Scientist: The target is a winged helix-turn-helix domain-containing protein from an unclassified Nostoc.

Target sequence: MSWSLLQQNRKEKALLLESEQKRLQLVLLELIEQNAGRITVLQLAKKAEISTQLAKQYLDEKAKELNANFEVNEEGNVLYHFS

Starting nanobody, numbered sequentially: QVQLVETGGGLVQPGGSLRLSCTASGFTISGKDMTWYRQAPGKQRELVAVISGYGGLTNYTDSVRGRFTISRDNTKNMVYLQMNSLKPEDTAVYYCNVLSSDSWGQGTQVTVSS

Predicted starting complex, target first:
């Protein structure tokens, strides 16, 4: 496999990741509007059609970035509050 | 095989400090939300602190906020609870767990008494 082809494959993979990040951000923003800022992992996983593990990681990182609250209810379920 | 072992409890005077440790074996804590709970005699087990699996987000019950600090070391597979300005009402058995797990270890006794 030539060096040029390896470079092209890395560039294509980076563009796909960027597109997926934009899609997830749009879905998250819609969920924030629809739920008064209160988001669960399951809601994102379902709406964005991604695994709960990926949704959890995304929400943890976005909650840190946007200074959202990380909350746990009495049943042990996680809730993110974006204000 | 899966095990969480709490250590670091003891007897301490009011205003004192303790650092609790939680060692996980049989699984990795990386990416998992980790918790400390406590149970005083005659009371229900209550959540004390939580740390997110990614990003290091934390939260605390109101009675310990500003006095207790949860932290984690994924490379050592350990969770910690730094407990400062201890009060008699902090007396309890402290348990570490993965969030939403119903499998509890033995815990570590913390007693705050003059």
């Amino acid at each position: 496999m030539s060096w040029s082809l390896l470079q092209q494959n890395r560039k294509e993979k980076a563009l796909l990741l960027e597109s997926e990040q934009k899609r997830l951000q749009l879905v998250l923003l819609e969920l924030i509007e629809q739920n008064a800022g209160r988001i669960t992992v399951l809601q994102l996983a379902k709406k964005a059609e991604i695994s709960t593990q990926l949704a959890k990681q995304y929400l943890d990182e976005k909650a840190k970035e946007l200074n959202a609250n990380f909350e746990v209810n009495e049943e042990g379920n996680v809730l993110y509050h974006f204000s | 095989q899966v095990q969480l072992v709490e250590t670091g409890g003891g007897l301490v005077q009011p205003g004192g400090s303790l650092r609790l440790s939680c060692t996980a074996s049989g699984f990795t804590i990386s990416g998992k939300d980790m918790t400390w709970y406590r149970q005083a005699p005659g009371k229900q087990r209550e959540l004390v602190a939580v740390i997110s699996g990614y990003g290091g987000l934390t939260n605390y019950t109101d009675s310990v906020r500003g006095r207790f600090t949860i932290s984690r070391d994924n490379t050592k597979n350990m969770v910690y609870l730094q407990m400062n300005s201890l009060k008699p009402e902090d007396t309890a058995v402290y348990y570490c767990n993965v969030l939403s797990s119903d499998s509890w270890g033995q815990g570590t006794q913390v007693t705050v008494s003059s």

Colleague: Every structure and outcome here is computed, and none rests on measurement.

Scientist: The first design puts serine in place of the binder's Asp33, aspartate in place of Tyr54 and tyrosine in place of Leu57. On the target, Asp33 forms a salt bridge with Lys56, Tyr54 lies against Gln57 and Asp60, and Leu57 touches Asp60, Ala63, Lys64, Phe70 and Tyr80. True or false: this outperforms the starting baseline.

Colleague: False, it is predicted to do far worse, with no reliable binding pose. Losing a charge pair, adding an acid near Asp60 and enlarging residue 57 could each contribute.

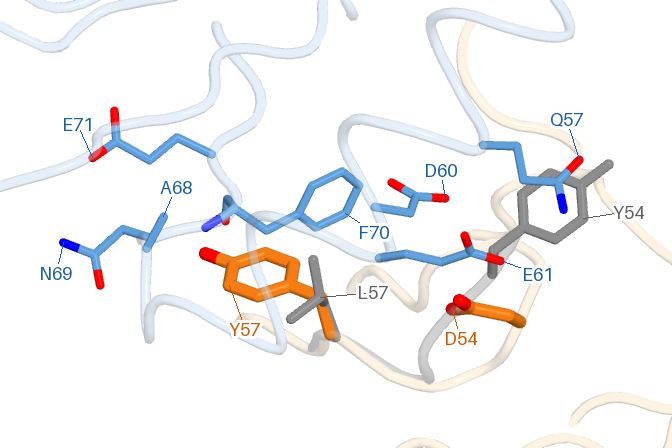
Binder edits Leu57 to tyrosine and Tyr54 to aspartate, overlaid on the earlier pose near target Asp60 and Phe70, with old side chains gray, new ones orange and target residues blue. These views use one predicted model apiece and draw its polar contacts as dashes; only those that persist from model to model count as bonds in the text.

Scientist: Next come isoleucine in place of Val50, leucine in place of Tyr54 and methionine in place of Gly55. Val50 rests on the target's Phe70 and Val72, and Gly55's backbone hydrogen-bonds to its Lys64. Can this out-bind the baseline?

Colleague: No, it is predicted to fall far short. Its placement is uncertain, and no single edit can be blamed.

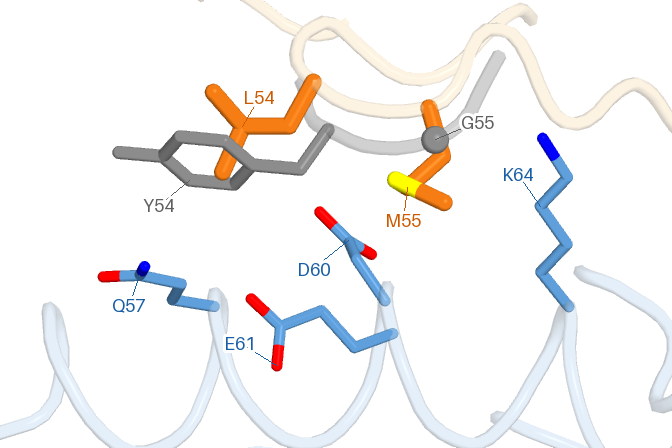
Gly55 to methionine and Tyr54 to leucine, near target Gln57, Asp60 and Lys64.

Scientist: Take glutamate in place of Gly55 alone, at that Lys64 contact in CDR2. Should it keep, gain or lose binding?

Colleague: It is expected to gain, and becomes the baseline. Glu55 forms a salt bridge with the target's Lys64 and touches Asp60 and the like-charged Glu61, while its backbone bond moves to Asp60. The binder's Ser52 also gains a hydrogen bond to Asp60, and Tyr54 reaches target Lys56. The loop may simply sit better against this helix.

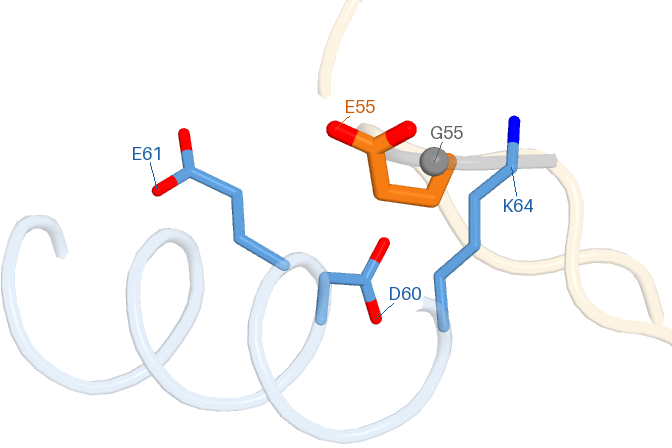
Gly55 to glutamate, with target Asp60, Glu61 and Lys64.

Scientist: In CDR3, Ser100 hydrogen-bonds to the backbone of the target's Gly76. Does asparagine in place of Ser100 improve binding?

Colleague: Yes, by prediction, so it is carried forward. Asn100 keeps the bond and also nestles against Gly76. Glycine leaves its backbone exposed, which probably suits a slightly longer polar partner.

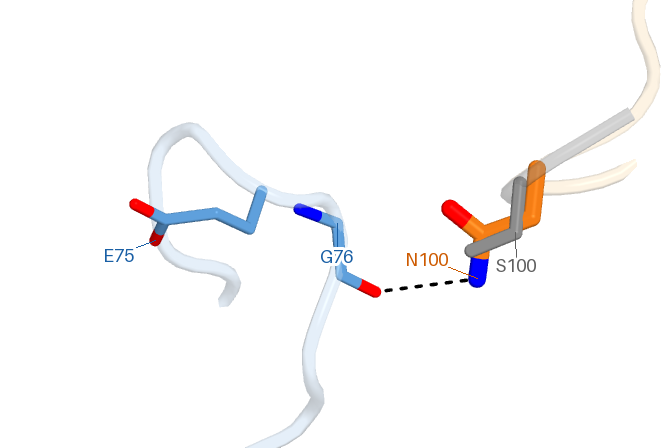
Ser100 to asparagine, with target Glu75 and Gly76.

Scientist: I'm thinking about alanine in place of Glu55, glycine in place of Ser101 and serine in place of Asp102. Glu55 pairs with target Lys64, while the other two make no lasting contact. Worth it?

Colleague: Probably, yes. A gain is predicted, and all three enter the baseline. Ala55 keeps the backbone bond to Asp60 and still touches Asp60 and Lys64, though the binder's Leu57 loses Asp60. Residues 101 and 102 stay off the target. The salt bridge looks dispensable, and removing repulsion from Glu61 may help, but the credit cannot be divided.

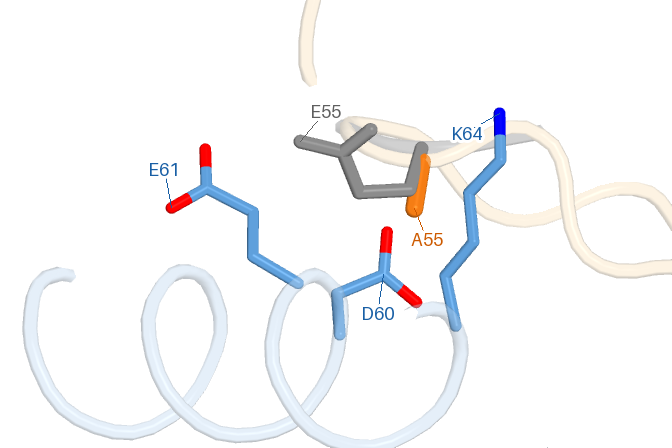
Glu55 to alanine, with target Asp60, Glu61 and Lys64.

Scientist: Tyr54 now covers the target's Lys56, Gln57 and Asp60, with a backbone bond to Asp60. True or false: valine in place of Tyr54 outperforms the baseline.

Colleague: False, it is predicted to underperform. Valine keeps the bond, Gln57 and Asp60, and trades Lys56 for Glu61. A short, branched side chain probably covers the helix less well than a flat ring.

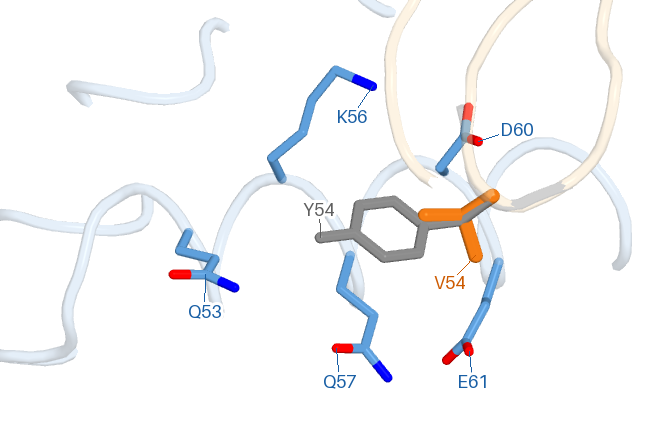
Tyr54 to valine, with target Lys56, Gln57, Asp60 and Glu61.

Scientist: Leu99 in CDR3 leans on the target's Val72. Can a design with glutamine in place of Leu99 out-bind the baseline?

Colleague: No, its predicted binding falls short. Gln99 bonds to the target's Gly76 backbone and touches Val78, but leaves Val72, and the binder's Asn100 stops packing against Gly76. The new polar bond apparently cannot repay the lost hydrophobic contact.

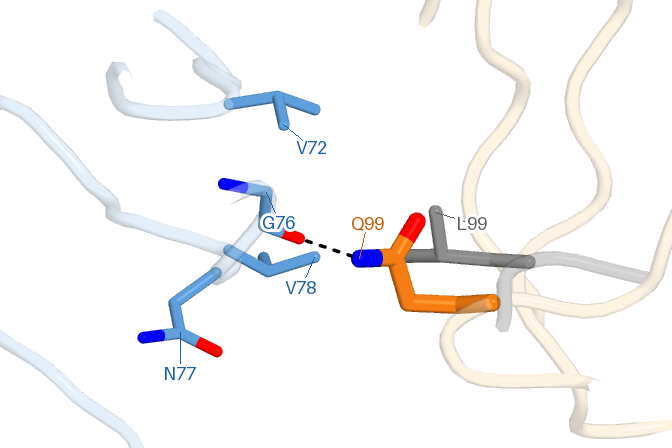
Leu99 to glutamine, with target Val72, Gly76 and Val78.

Scientist: Asn59 in CDR2 hydrogen-bonds to the backbone of the target's Phe70. With aspartate in place of Asn59, is binding kept, gained or lost?

Colleague: It is expected to stay about the same, so the baseline stands. Asp59 touches the target's Phe70 and Glu71 and bonds to the Val72 backbone instead. One bond to this strand seems to substitute for another.

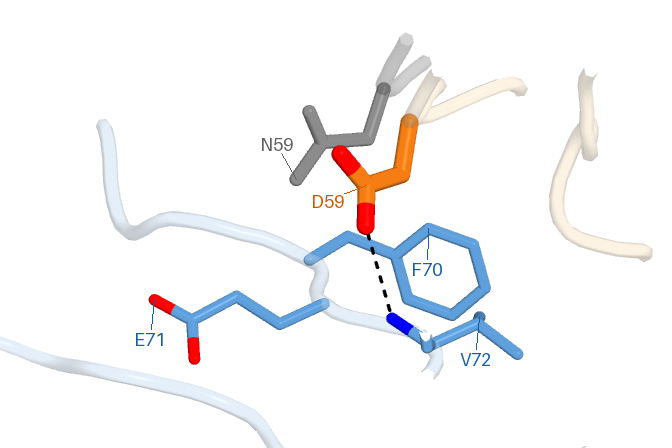
Asn59 to aspartate, with target Phe70, Glu71 and Val72.

Scientist: Consider proline in place of Ile51, methionine in place of Ser52 and serine in place of Gly53. On the target, Ile51 grazes Phe70, Ser52 bonds to Asp60 and touches Phe70, and Gly53 just brushes Lys56 and Asp60. Does this improve binding?

Colleague: No, predicted binding is much worse, and no dependable pose emerges. Proline may distort CDR2, methionine cannot replace the hydroxyl's bond, and serine is less flexible than glycine. Any of these could matter.

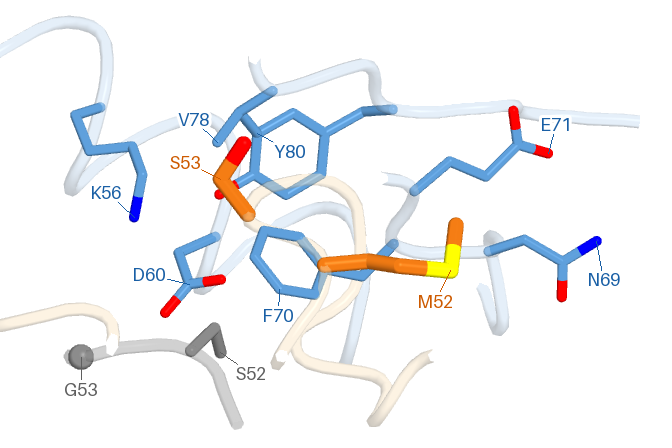
Ser52 to methionine and Gly53 to serine, overlaid on the earlier pose near target Lys56, Asp60 and Phe70.

Scientist: How about arginine in place of Val50, tyrosine in place of Ser52 and phenylalanine in place of Leu57? All three original residues touch the target's Phe70. Worth it?

Colleague: Probably not. Binding is predicted to fall steeply, without a credible pose. Three larger side chains may crowd Phe70, and one brings charge to a hydrophobic patch.

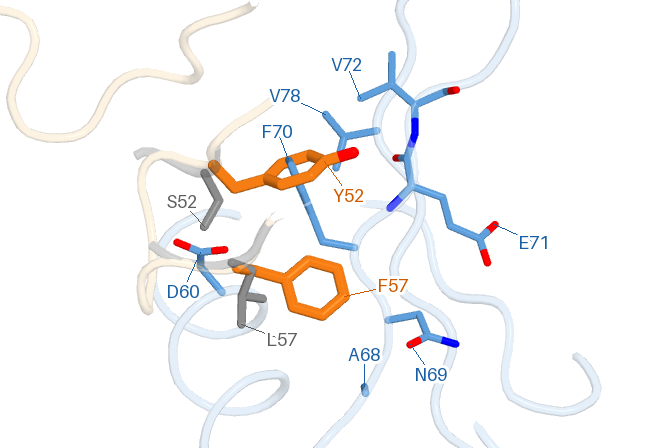
Leu57 to phenylalanine and Ser52 to tyrosine, overlaid on the earlier pose near target Asp60, Phe70 and Val72.

Scientist: Back to Tyr54, with its backbone bond to the target's Asp60. True or false: proline in place of Tyr54 outperforms the baseline.

Colleague: False, it is predicted to be far weaker. Pro54 only skims the target's Asp60 and Glu61, although the binder's Ala55 gains a backbone bond to Lys64. Proline has no amide hydrogen to donate, so it probably pays for losing both the bond and the ring.

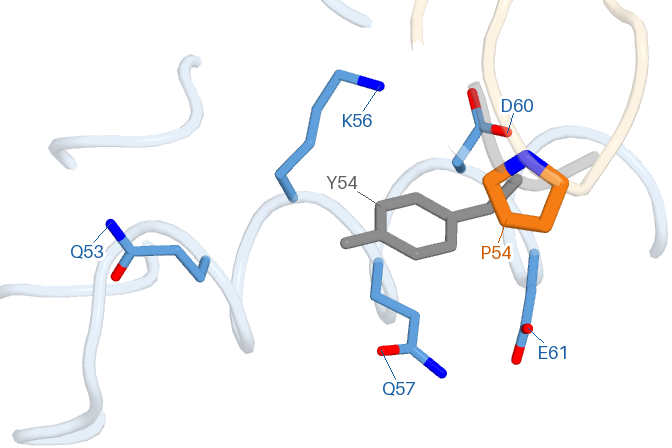
Tyr54 to proline, with target Gln57, Asp60 and Glu61.

Scientist: Ser52 sits between the target's Asp60 and Phe70. Can tyrosine in place of Ser52, on its own, out-bind the baseline?

Colleague: No, it falls far short in the prediction, with no settled pose. This edit is damaging by itself, probably because a ring cannot fit where the small hydroxyl reaches Asp60.

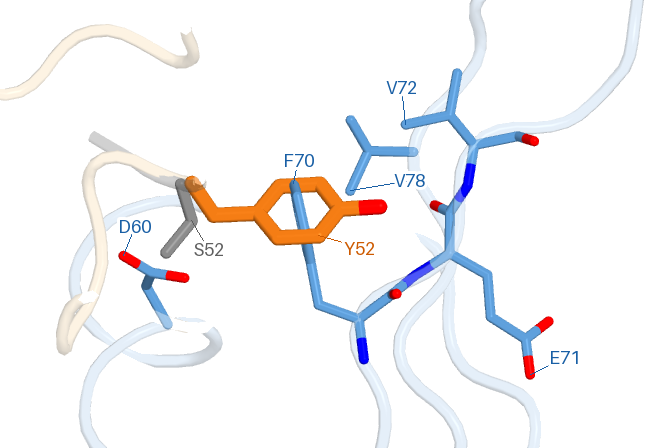
Ser52 to tyrosine, overlaid on the earlier pose near target Asp60 and Phe70.

Scientist: Now take valine in place of Gly53, phenylalanine in place of Leu57 and arginine in place of Asn100. On the target, Gly53 lies near Lys56 and Asp60, Leu57 meets Ala63, Lys64 and Phe70, and Asn100 holds Gly76. Keep, gain or lose?

Colleague: It is expected to lose a great deal of binding, and the model cannot place it reliably. Each edit adds bulk, so crowding is plausible, but where is unclear.

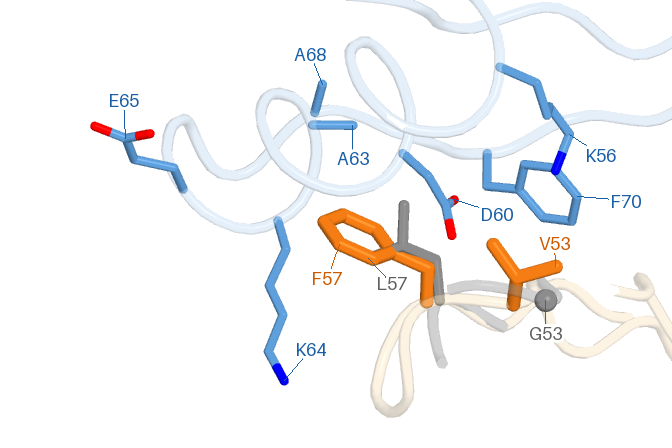
Leu57 to phenylalanine and Gly53 to valine, overlaid on the earlier pose near target Lys56, Asp60, Lys64 and Phe70.

Scientist: Does phenylalanine in place of Tyr54, the ring over the target's Lys56, Gln57 and Asp60, improve binding?

Colleague: No, it is predicted to be roughly neutral, and tyrosine stays. Phe54 makes the same contacts, backbone bond included, which suggests the hydroxyl adds little.

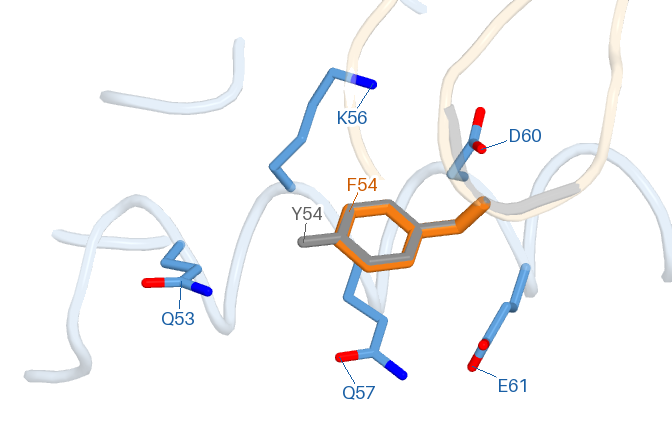
Tyr54 to phenylalanine, with target Lys56, Gln57 and Asp60.

Scientist: I'm considering just phenylalanine in place of Leu57, which meets the target's Ala63, Lys64 and Phe70. Worth it?

Colleague: Probably not, since a large drop is predicted. Phe57 touches the same three residues, so the contacts don't explain it. A rigid ring may fit between helix and strand less well than leucine.

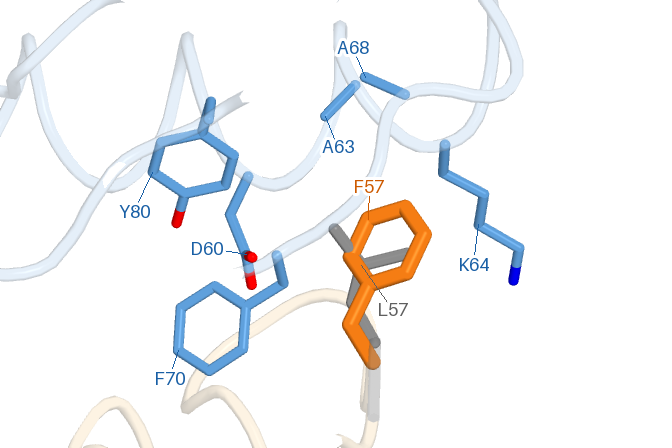
Leu57 to phenylalanine, with target Ala63, Lys64 and Phe70.

Scientist: Asn100 bonds to and rests against the target's Gly76. True or false: tyrosine in place of Asn100 outperforms the baseline.

Colleague: False, weaker binding is predicted. Tyr100 keeps both contacts and adds a bond to the target's Val78 backbone, so the contacts give no reason for the loss. The site may prefer a compact side chain.

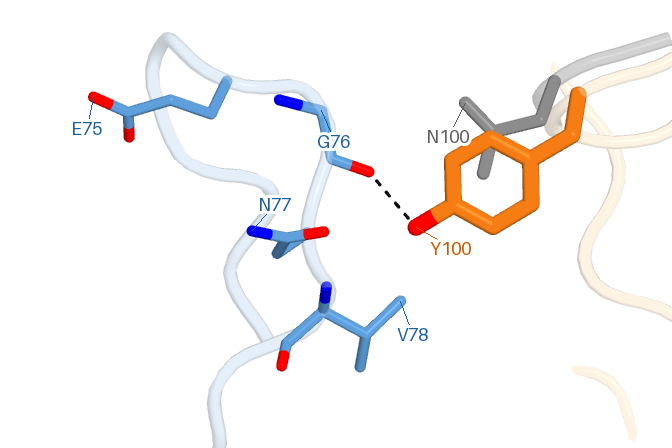
Asn100 to tyrosine, with target Gly76 and Val78.

Scientist: Asp33 in CDR1 pairs with the target's Lys56 and now touches Phe70 too. Can glycine in place of Asp33 out-bind the baseline?

Colleague: No, it is predicted to fall far behind, with no trustworthy pose. The salt bridge is probably an anchor, though glycine could also loosen the loop.

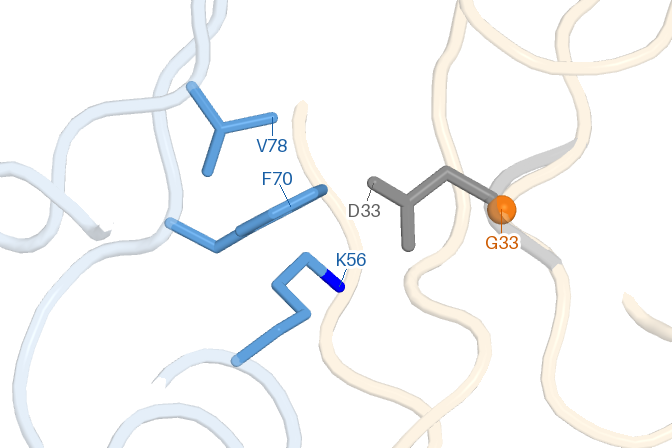
Asp33 to glycine, overlaid on the earlier pose near target Lys56 and Phe70.

Scientist: Would tryptophan in place of Tyr54, along the target's Lys56, Gln57 and Asp60, keep, gain or lose binding?

Colleague: It is expected to keep it, leaving the baseline unchanged. Trp54 retains Gln57, Asp60 and the backbone bond, but not Lys56. That contact seems optional when an aromatic ring covers the helix.

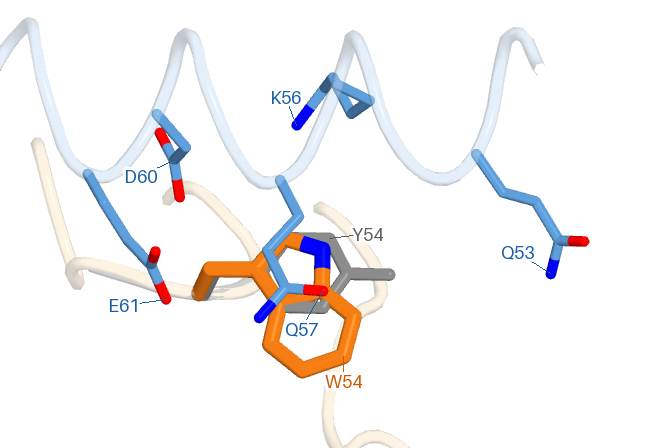
Tyr54 to tryptophan, with target Lys56, Gln57 and Asp60.

Scientist: Does tryptophan in place of Leu57, against the target's Ala63, Lys64 and Phe70, improve binding?

Colleague: No, it makes predicted binding far worse and leaves the pose unresolved. Together with phenylalanine, this suggests the site tolerates large rings poorly.

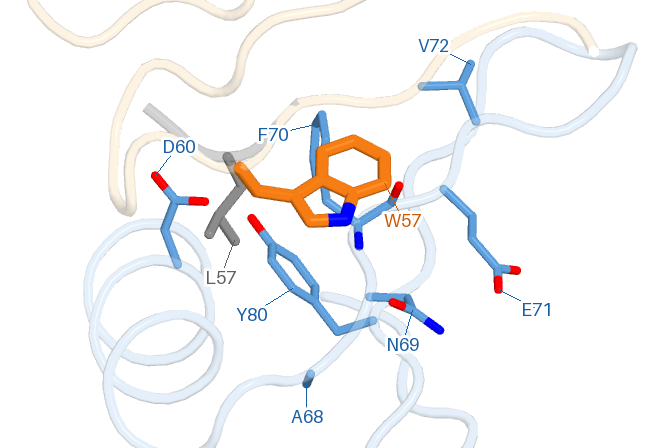
Leu57 to tryptophan, overlaid on the earlier pose near target Asp60, Phe70 and Tyr80.

Scientist: Which design is best overall?

Colleague: The one carrying Ala55, Asn100, Gly101 and Ser102. It is predicted to bind far better than the start, with a confidently modelled interface.

Final sequence: QVQLVETGGGLVQPGGSLRLSCTASGFTISGKDMTWYRQAPGKQRELVAVISGYAGLTNYTDSVRGRFTISRDNTKNMVYLQMNSLKPEDTAVYYCNVLNGSSWGQGTQVTVSS

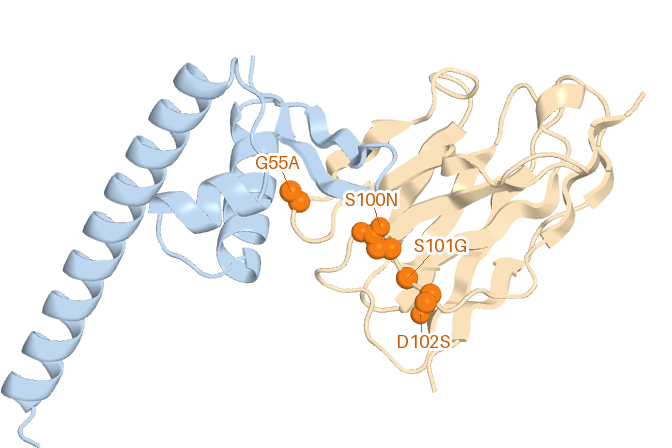
The final complex, with the target pale blue, the binder pale orange and side chains that differ from the start as orange spheres.

Scientist: What does this target want from a binder?

Colleague: Along the target's helix, the predictions favor binder Asp33 paired with Lys56, and a small Ser52 bonded to Asp60. They favor an aromatic ring at binder position 54, with the backbones of 54 and 55 also bonding to Asp60. Alanine serves at 55 without a salt bridge.

Around the target's Phe70 and Val72, they favor aliphatic side chains: the binder's Val50, Leu57 and Leu99, supported by framework Leu47. Binder position 59 takes asparagine or aspartate against the strand's backbone, and position 100 does best with asparagine against target Gly76.

In the binder, they argue against rings at 52, 57 or 100, valine or proline at 54, glutamine at 99 and removal of the acid at 33.